Shaping a Helical Minibinder to a DUF2383 Protein

A methionine projects from one helix of the target, a DUF2383 domain-containing protein from Bacteroidota. Its flexible, oily side chain lies beside a phenylalanine and a tyrosine, in a largely nonpolar patch with polar edges. A 63-residue minibinder was modelled against this surface. All structures were computed, as was every verdict on whether a mutation helped, hurt or made no difference to binding; nothing was measured.

Target sequence: MKIKSEEILKGLISVFKINEYRIEVYGKLINMVHSPELQPYFKSQVDESETIIKELNPLMGLLENAESPLHFEDAKMNQSQFYFGMARASKNPRTVMVSCQFGDEYLVKMYKKMLEVLEIKALPYLREILIKHLQNLQTSFKKIESTILENIPNLRIN

Starting binder sequence: MEDFEDYKGLSPEEQLKQFKKDFEKILEEFKKEGKISDEQVKEFKKKLDDFIKKIEEKRKKEK

A model of the two together, with the target as the first chain:
């Protein structure tokens, strides 16, 4: 079944890479930031990304047949990839935290767009994985936003 | 452990202003490297400005 496989494959490759970055940068924040309120949040984001990578891994193999040489442009990174790349490169804990926040906001948008493109009948397992992470990201944002806003102008660093 | 004492001794308001400057400087460096366009820098600066305003609004309510 190959309905919109090119767009879905590109999206899955991006999502997989972004989640690998998320494990790295939220893991970095655990070591950089001394905050009892933020530590459980950082750890949960690592765990969530580890989970989705495990769930996506079998699907990546299933989509190998759809992989073809695509036209690769010298295109700018999507916004989520850019922000997580920025977080990876930074030694400033404030920059890492804010870049992760912005990167996750764009990741939410990416998940919503992928779900609009996915036909329910074509890839129901993938759809379930994306919905689960989308809901967890949105729930986490709602719970932690106030704490992040409070910590930027007065961050305690390890 | 890396030393990030650039903000040490600054008030919360001063830390926020310094953070905004540092973040914007990083965005300009990515533009110089060709990794983001002029339009993307404008978009990202606006997103940062809106984020900073949220912090400022929250601090006013807590005082």
């Amino acid at each position: 079944m190959k309905i919109k496989s090119e767009e879905i494959l590109k999206g899955l490759i991006s999502v997989f890479k972004i989640n690998e970055y998320r494990i790295e940068v939220y893991g970095k924040l655990i070591n950089m930031v001394h905050s009892p309120e933020l530590q459980p949040y950082f750890k949960s984001q690592v765990d969530e990304s580890e989970t989705i990578i495990k769930e996506l891994n079998p699907l990546m193999g299933l989509l190998e047949n759809a992989e073809s040489p695509l036209h690769f442009e010298d295109a700018k990174m999507n916004q989520s990839q850019f922000y997580f790349g920025m977080a990876r490169a930074s030694k400033n804990p404030r920059t890492v935290m804010v870049s992760c926040q912005f990167g996750d906001e764009y990741l939410v948008k990416m998940y919503k767009k992928m779900l609009e493109v996915l036909e329910i009948k074509a890839l129901p397992y993938l759809r379930e994985i994306l919905i689960k992470h989308l809901q967890n990201l949105q729930t986490s944002f709602k719970k932690i936003e106030s704490t992040i806003l409070e910590n930027i102008p007065n961050l305690r660093i390890n | 452990m890396e030393d990030f004492e650039d903000y040490k001794g600054l008030s919360p308001e001063e830390q926020l202003k310094q953070f905004k400057k540092d973040f914007e400087k990083i965005l300009e460096e990515f533009k110089k490297e060709g990794k983001i366009s002029d339009e993307q820098v404008k978009e990202f600066k606006k997103k940062l400005d809106d984020f900073i305003k949220k912090i400022e609004e929250k601090r006013k309510k807590e005082k």

The binder's first helix laid F19, F23, I26, L27 and F30 across the target, around that methionine, M86, and nearby F82, T95 and V98. Its second helix ran from the target's F82 past F102 to L149, while its N-terminal loop lay near target residues K91 to R94. Each candidate was made from the best design so far, the parent, and compared with it. All mutations were in the binder.

The first candidate, I55V, left predicted binding essentially unchanged. In the second helix, isoleucine had touched the target's L149, I152 and P153. Valine, shorter by one carbon, kept L149 and P153 but no longer reached I152. That contact appeared dispensable, but shortening offered no advantage and the parent stayed.

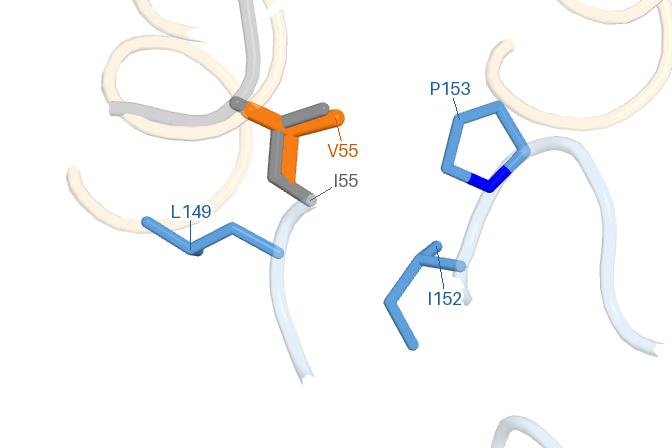
I55V beside target L149, I152 and P153, with the old side chain gray, the new one orange and target residues blue. Throughout, dashed lines are the polar contacts of just the one model drawn; the text counts only contacts that most of the models share.

E2A reduced predicted binding. The glutamate, in the N-terminal loop, had only grazed the target's K91, and alanine made no lasting contact. Farther off, the binder's F19 lost target T95 and its F30 lost M86. A small shift in pose may have contributed, since the local contacts explained little.

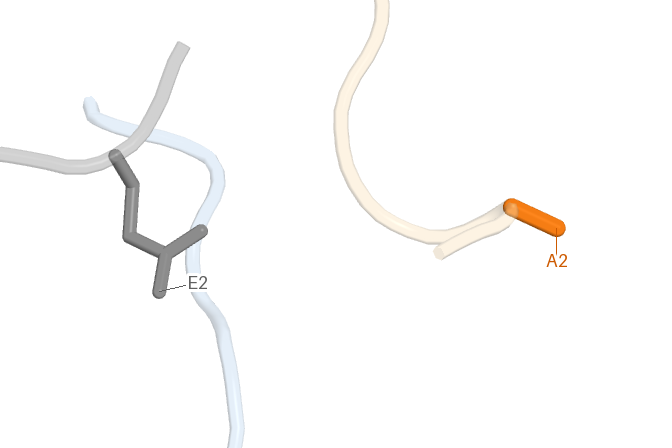
E2A, with the old binder laid onto the new pose and no target residue near enough to draw.

F23W+I36Q was expected to be a weaker binder. In the first helix, F23 had nestled among the target's Y83, M86, T95, V98 and F102; the larger tryptophan gained S99 but gave up Y83. Glutamine at loop position 36 still touched target F82, though with a polar side chain in place of a hydrocarbon. Hydrogen bonds around target N92 and R94 also rearranged. Either mutation could have been responsible.

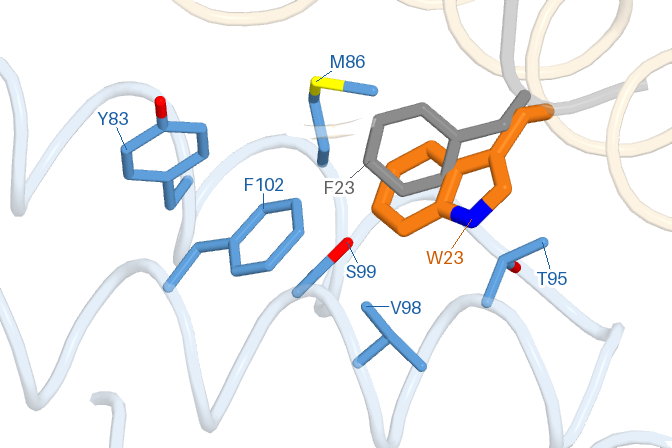
F23W among target Y83, M86, T95, V98, S99 and F102.

With Q40E+K47E+I55V, predicted binding was greatly reduced. In the second helix, K47 had formed a salt bridge with the target's E105 and rested against F102 and Y106. Glutamate hydrogen-bonded to Y83 and Y106 instead, losing E105 and F102. The binder's E40 barely reached target K76, and V55 retained only L149. Since I55V alone had been tolerated, suspicion fell on the added negative charges or on the combination.

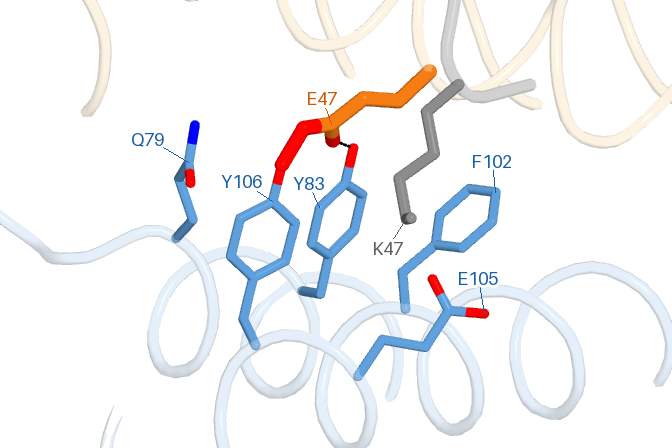
K47E with target Q79, Y83, F102, E105 and Y106.

F19A+F30M was expected to be a much weaker binder, and its position on the target could not be modelled reliably. F19 had covered target R94, T95, V98 and I152, while F30 had covered F82 and M86. Removing a ring from each end of the first helix's binding face plausibly loosened the whole helix, although the two effects could not be separated.

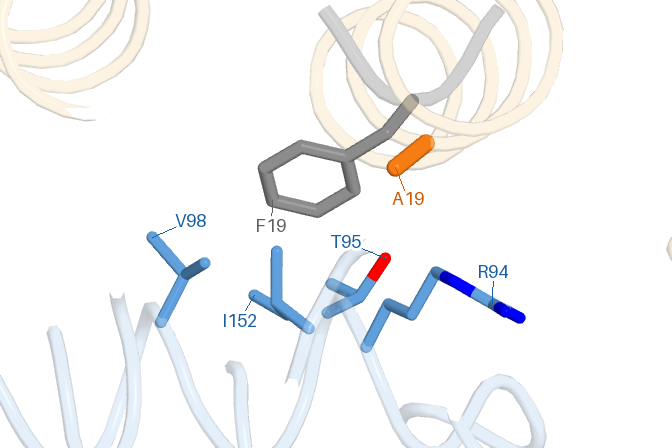
F19A near target R94, T95, V98 and I152.

F23L sharply reduced predicted binding. Leucine touched only the target's T95, leaving Y83, M86, V98 and F102, and contacts shifted along both binder helices. Because leucine is also hydrophobic, this single mutation suggested that the site needed the reach and flat shape of the phenyl ring.

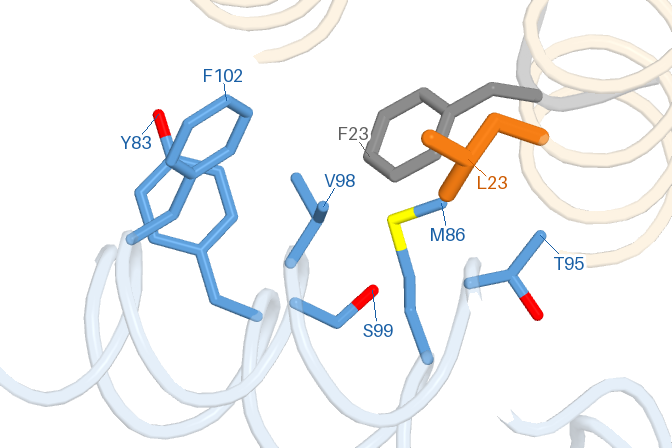
F23L with target Y83, M86, T95, V98, S99 and F102.

For F30L, predicted binding was again greatly reduced. No trustworthy arrangement of the complex emerged, so the leucine's contacts were unknown. The original ring had spanned the target's F82 and M86, and both aromatic rings and methionine sulfur interact well with phenylalanine. A smaller aliphatic side chain was probably a poor substitute.

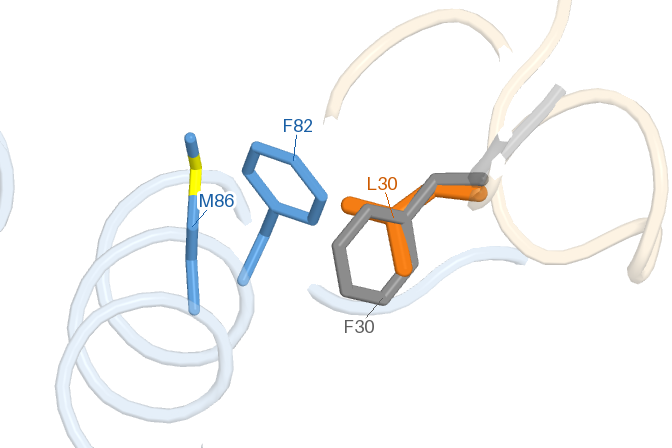
F30L beside target F82 and M86, with the variant laid onto the earlier design's pose.

F4E improved predicted binding. In the N-terminal loop, phenylalanine had leaned on the target's K91, N92 and P93. Glutamate left these for a salt bridge with R94 and a contact with I157. At this polar edge, pairing with a positive charge seemed to be worth more than a hydrophobic ring. The candidate became the parent.

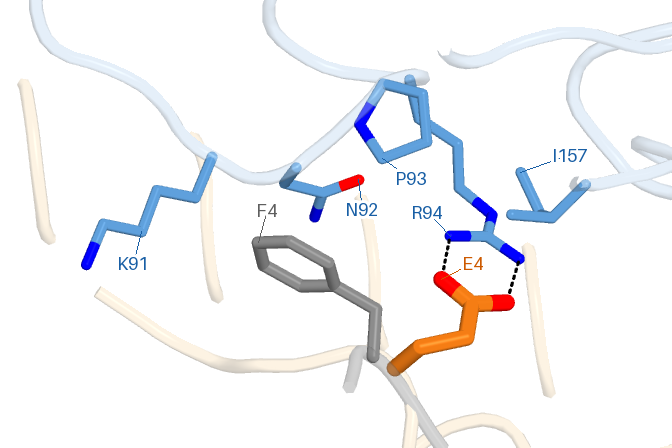
F4E with target K91, N92, P93, R94 and I157.

E2Y+I26L was expected to be a stronger binder. Where glutamate had merely brushed the target's N92, tyrosine lay against both K91 and N92, covering some of the surface that the binder's F4 had vacated. Leucine at 26, in the first helix, met target M86 as isoleucine had. The binder's Q15 lost its hydrogen bond to target R94, and its F23 lost Y83. Tyrosine offered the more visible explanation, but neither mutation was tested alone, and both were carried forward.

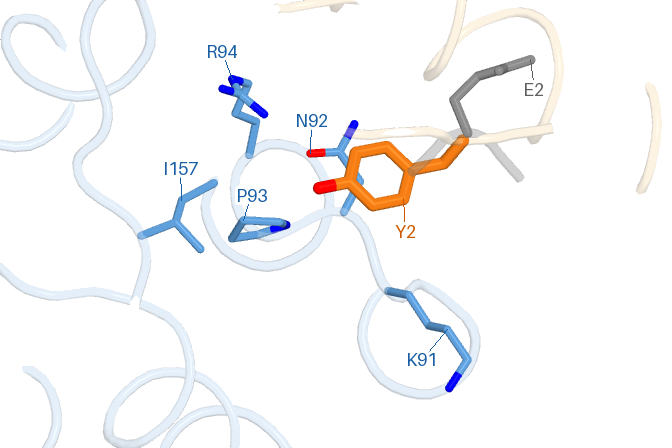
E2Y with target K91, N92, P93, R94 and I157.

Predicted binding was reduced by Y2E+I55A+K58I. Restoring glutamate at 2 removed the contacts with target K91 and N92, and alanine at 55 reached only L149. Near the end of the second helix, K58 had made a hydrogen bond to the target's S146 and a salt bridge with E150; isoleucine stayed against both but could form neither bond. Each mutation gave something up, so none could be singled out.

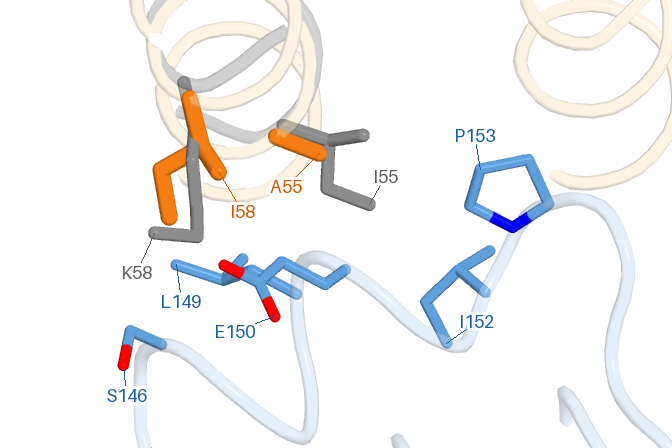
K58I and I55A with target S146, L149, E150, I152 and P153.

K58R left predicted binding about the same. Arginine preserved the salt bridge with target E150 and the contacts with S146 and L149, though not the hydrogen bond to S146. A long, positively charged side chain of either kind apparently served, and the parent kept its lysine.

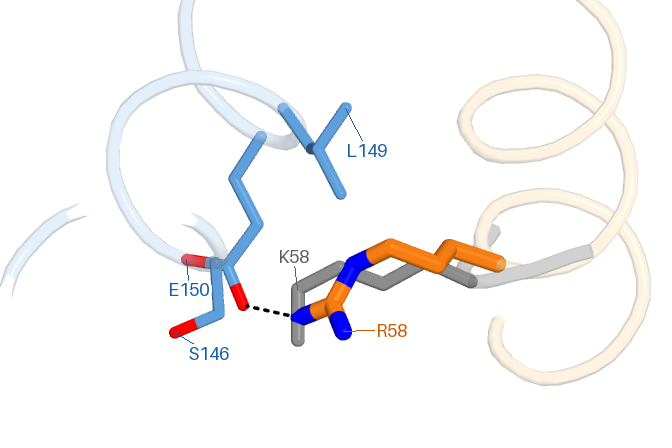
K58R beside target S146, L149 and E150.

L16F+I36D was expected to be a far weaker binder. In the first helix, L16 had touched the target's P153, whereas phenylalanine found no steady partner. Aspartate at 36 put a charge against the nonpolar ring of target F82, where shedding water would be costly. The salt bridge from binder E4 to target R94 also disappeared. Either mutation might have unsettled the fit.

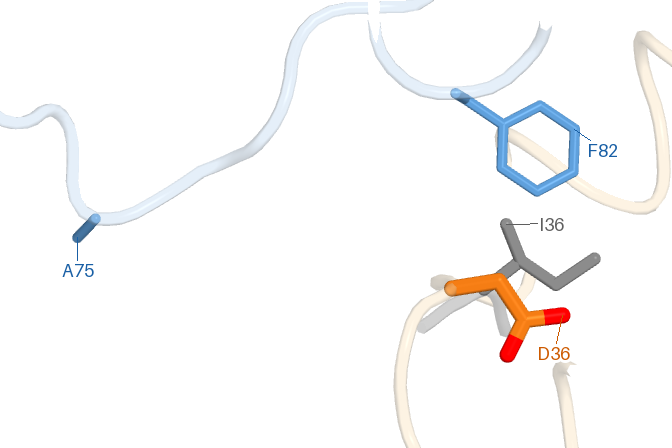
I36D near target A75 and F82.

K35W+I55W+K58W reduced predicted binding. Loop position 35 stayed clear of the target with either side chain. Tryptophan at 55 hydrogen-bonded to the backbone of target L149 but lost I152, and tryptophan at 58 kept only a contact with E150, without the salt bridge. The added bulk did not seem to make up for the lost charge pairing and fit.

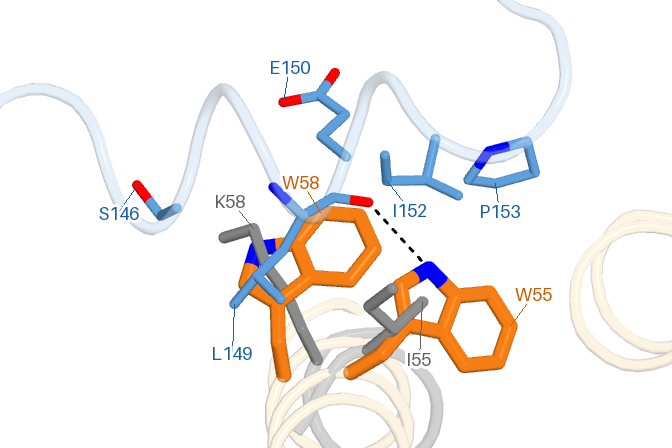
K58W and I55W with target S146, L149, E150, I152 and P153.

With E43I, predicted binding was effectively unchanged. In this parent the glutamate, on the second helix, only skimmed the target's Q79 and Y106, and isoleucine made no steady contact. There was apparently little to lose, and the mutation was not kept.

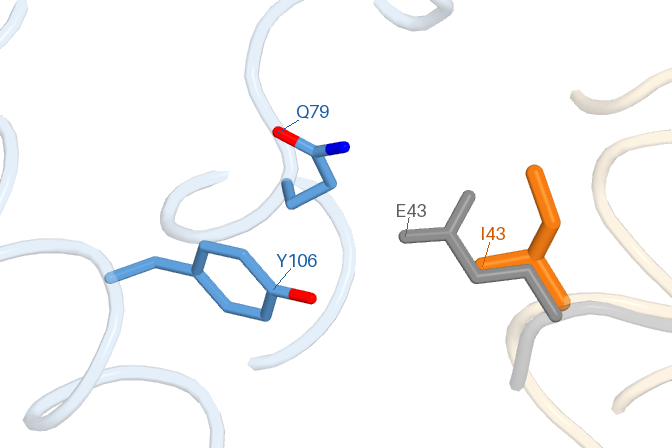
E43I near target Q79 and Y106.

K35Y was expected to bind about as well as the parent. Lysine had made no lasting contact, and tyrosine just grazed the target's M77. This loop position seemed too peripheral for a ring to add much, so lysine remained.

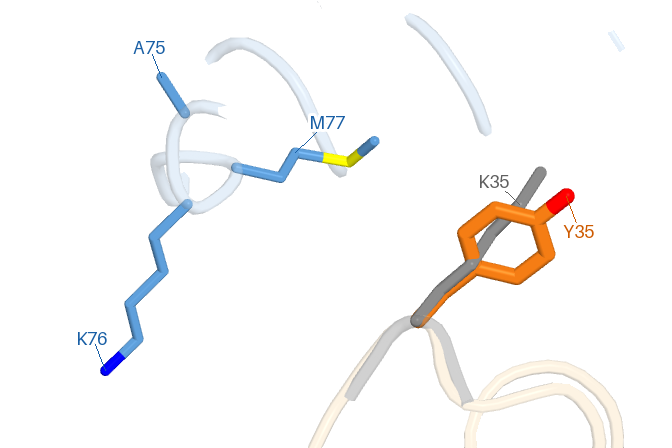
K35Y near target A75, K76 and M77.

Q15T+I36A+K47D improved predicted binding. Threonine in the first helix kept the contact with target P153, and alanine still touched F82. Aspartate at 47 gave up the salt bridge with target E105 but hydrogen-bonded to Y83 and Y106 while staying against F102; tyrosine hydroxyls are good donors to a carboxylate. Elsewhere, the binder's E4 gained a hydrogen bond to the backbone of target I157, and its D22 gained one to N92. Glutamate at 47 had bonded to the same tyrosines in a much weaker candidate, so those bonds alone could not explain the gain. All three mutations entered the new parent.

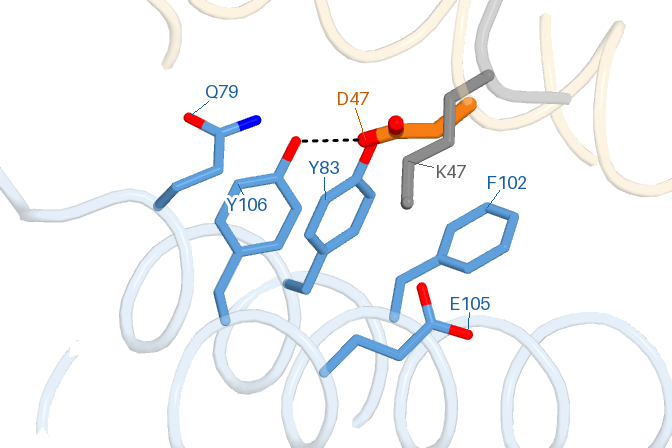
K47D with target Q79, Y83, F102, E105 and Y106.

F23L+E43Q was expected to be a weaker binder. Leucine again held only the target's T95, this time losing M86, V98 and S99. Glutamine at 43 exchanged a hydrogen bond to target Q79 for one to Y106. Given the earlier result for F23L alone, loss of the ring was the likelier cause.

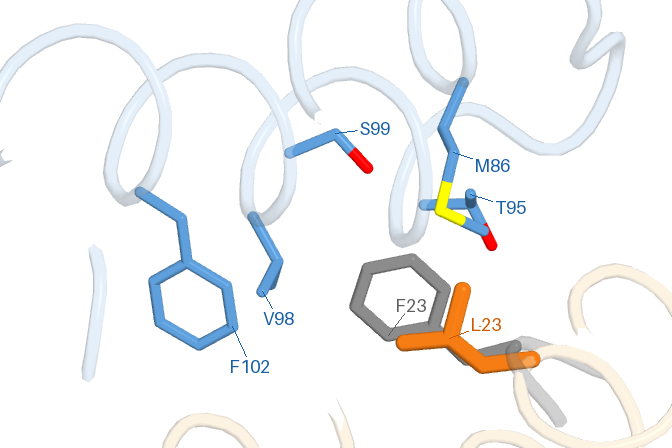
F23L with target M86, T95, V98, S99 and F102.

K54F+R59S greatly reduced predicted binding. Both positions lay in the second helix. K54 had rested its hydrocarbon stem on the target's L149 while pairing its charge with E145; phenylalanine kept only the L149 contact. Serine at 59 lost a marginal contact with target N154. The broken salt bridge was a reasonable suspect, although it was not tested separately.

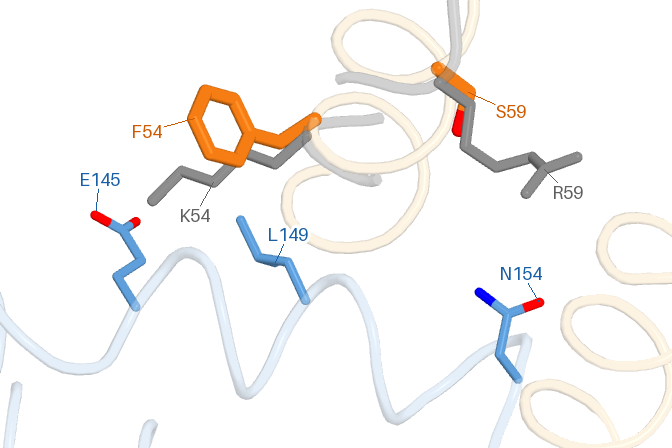
K54F and R59S with target E145, L149 and N154.

With P12I, predicted binding was strongly reduced. Proline had hardly touched the target's P153 and N154, and isoleucine actually sat more firmly against P153. However, the binder's L16 lost P153, and its E4 lost the hydrogen bond to target I157. Proline often suits the start of a helix, and here it may have positioned the first helix and the preceding loop.

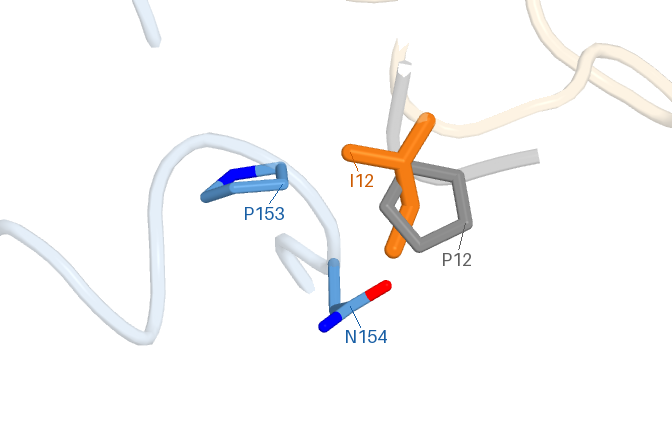
P12I beside target P153 and N154.

The best design overall was therefore the parent carrying E2Y+F4E+Q15T+I26L+I36A+K47D. It was expected to be a much stronger binder than the starting design, and its interface was modelled with confidence.

Final binder sequence: MYDEEDYKGLSPEETLKQFKKDFEKLLEEFKKEGKASDEQVKEFKKDLDDFIKKIEEKRKKEK

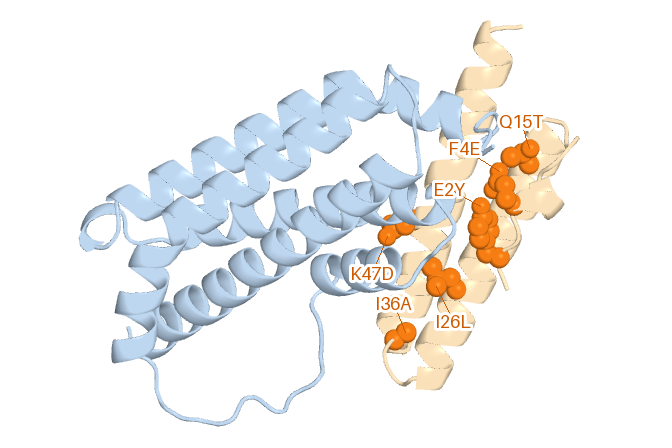
The final complex, with the target pale blue, the binder pale orange and side chains that differ from the start as orange spheres.

The predictions favored a binder with an aromatic core. Phenylalanine at 23, against target M86, T95 and V98, and at 30, against F82 and M86, had the clearest support, since leucine alone at either position was very costly. The binder's F19 and F51 covered target V98 and I152, although F19 was changed only in combination and F51 never. Aliphatic residues at 26, 27 and 55 completed the nonpolar face, with isoleucine or valine acceptable at 55.

Around that core, the predictions favored side chains matched to their neighbors: glutamate at 4 for the target's R94, lysine at 54 for E145, and lysine or arginine at 58 near E150. Tyrosine at 2 beside target K91 and N92, alanine at 36 beside F82, and aspartate at 47 between Y83 and Y106 were supported only as parts of combinations. Binder positions 35 and 43 offered little to gain. The results argued against shrinking the core rings, replacing P12 or trimming position 2 to alanine. More tentatively, they argued against polar side chains at 36 and against exchanging the second helix's lysines at 54 and 58 for hydrophobic bulk.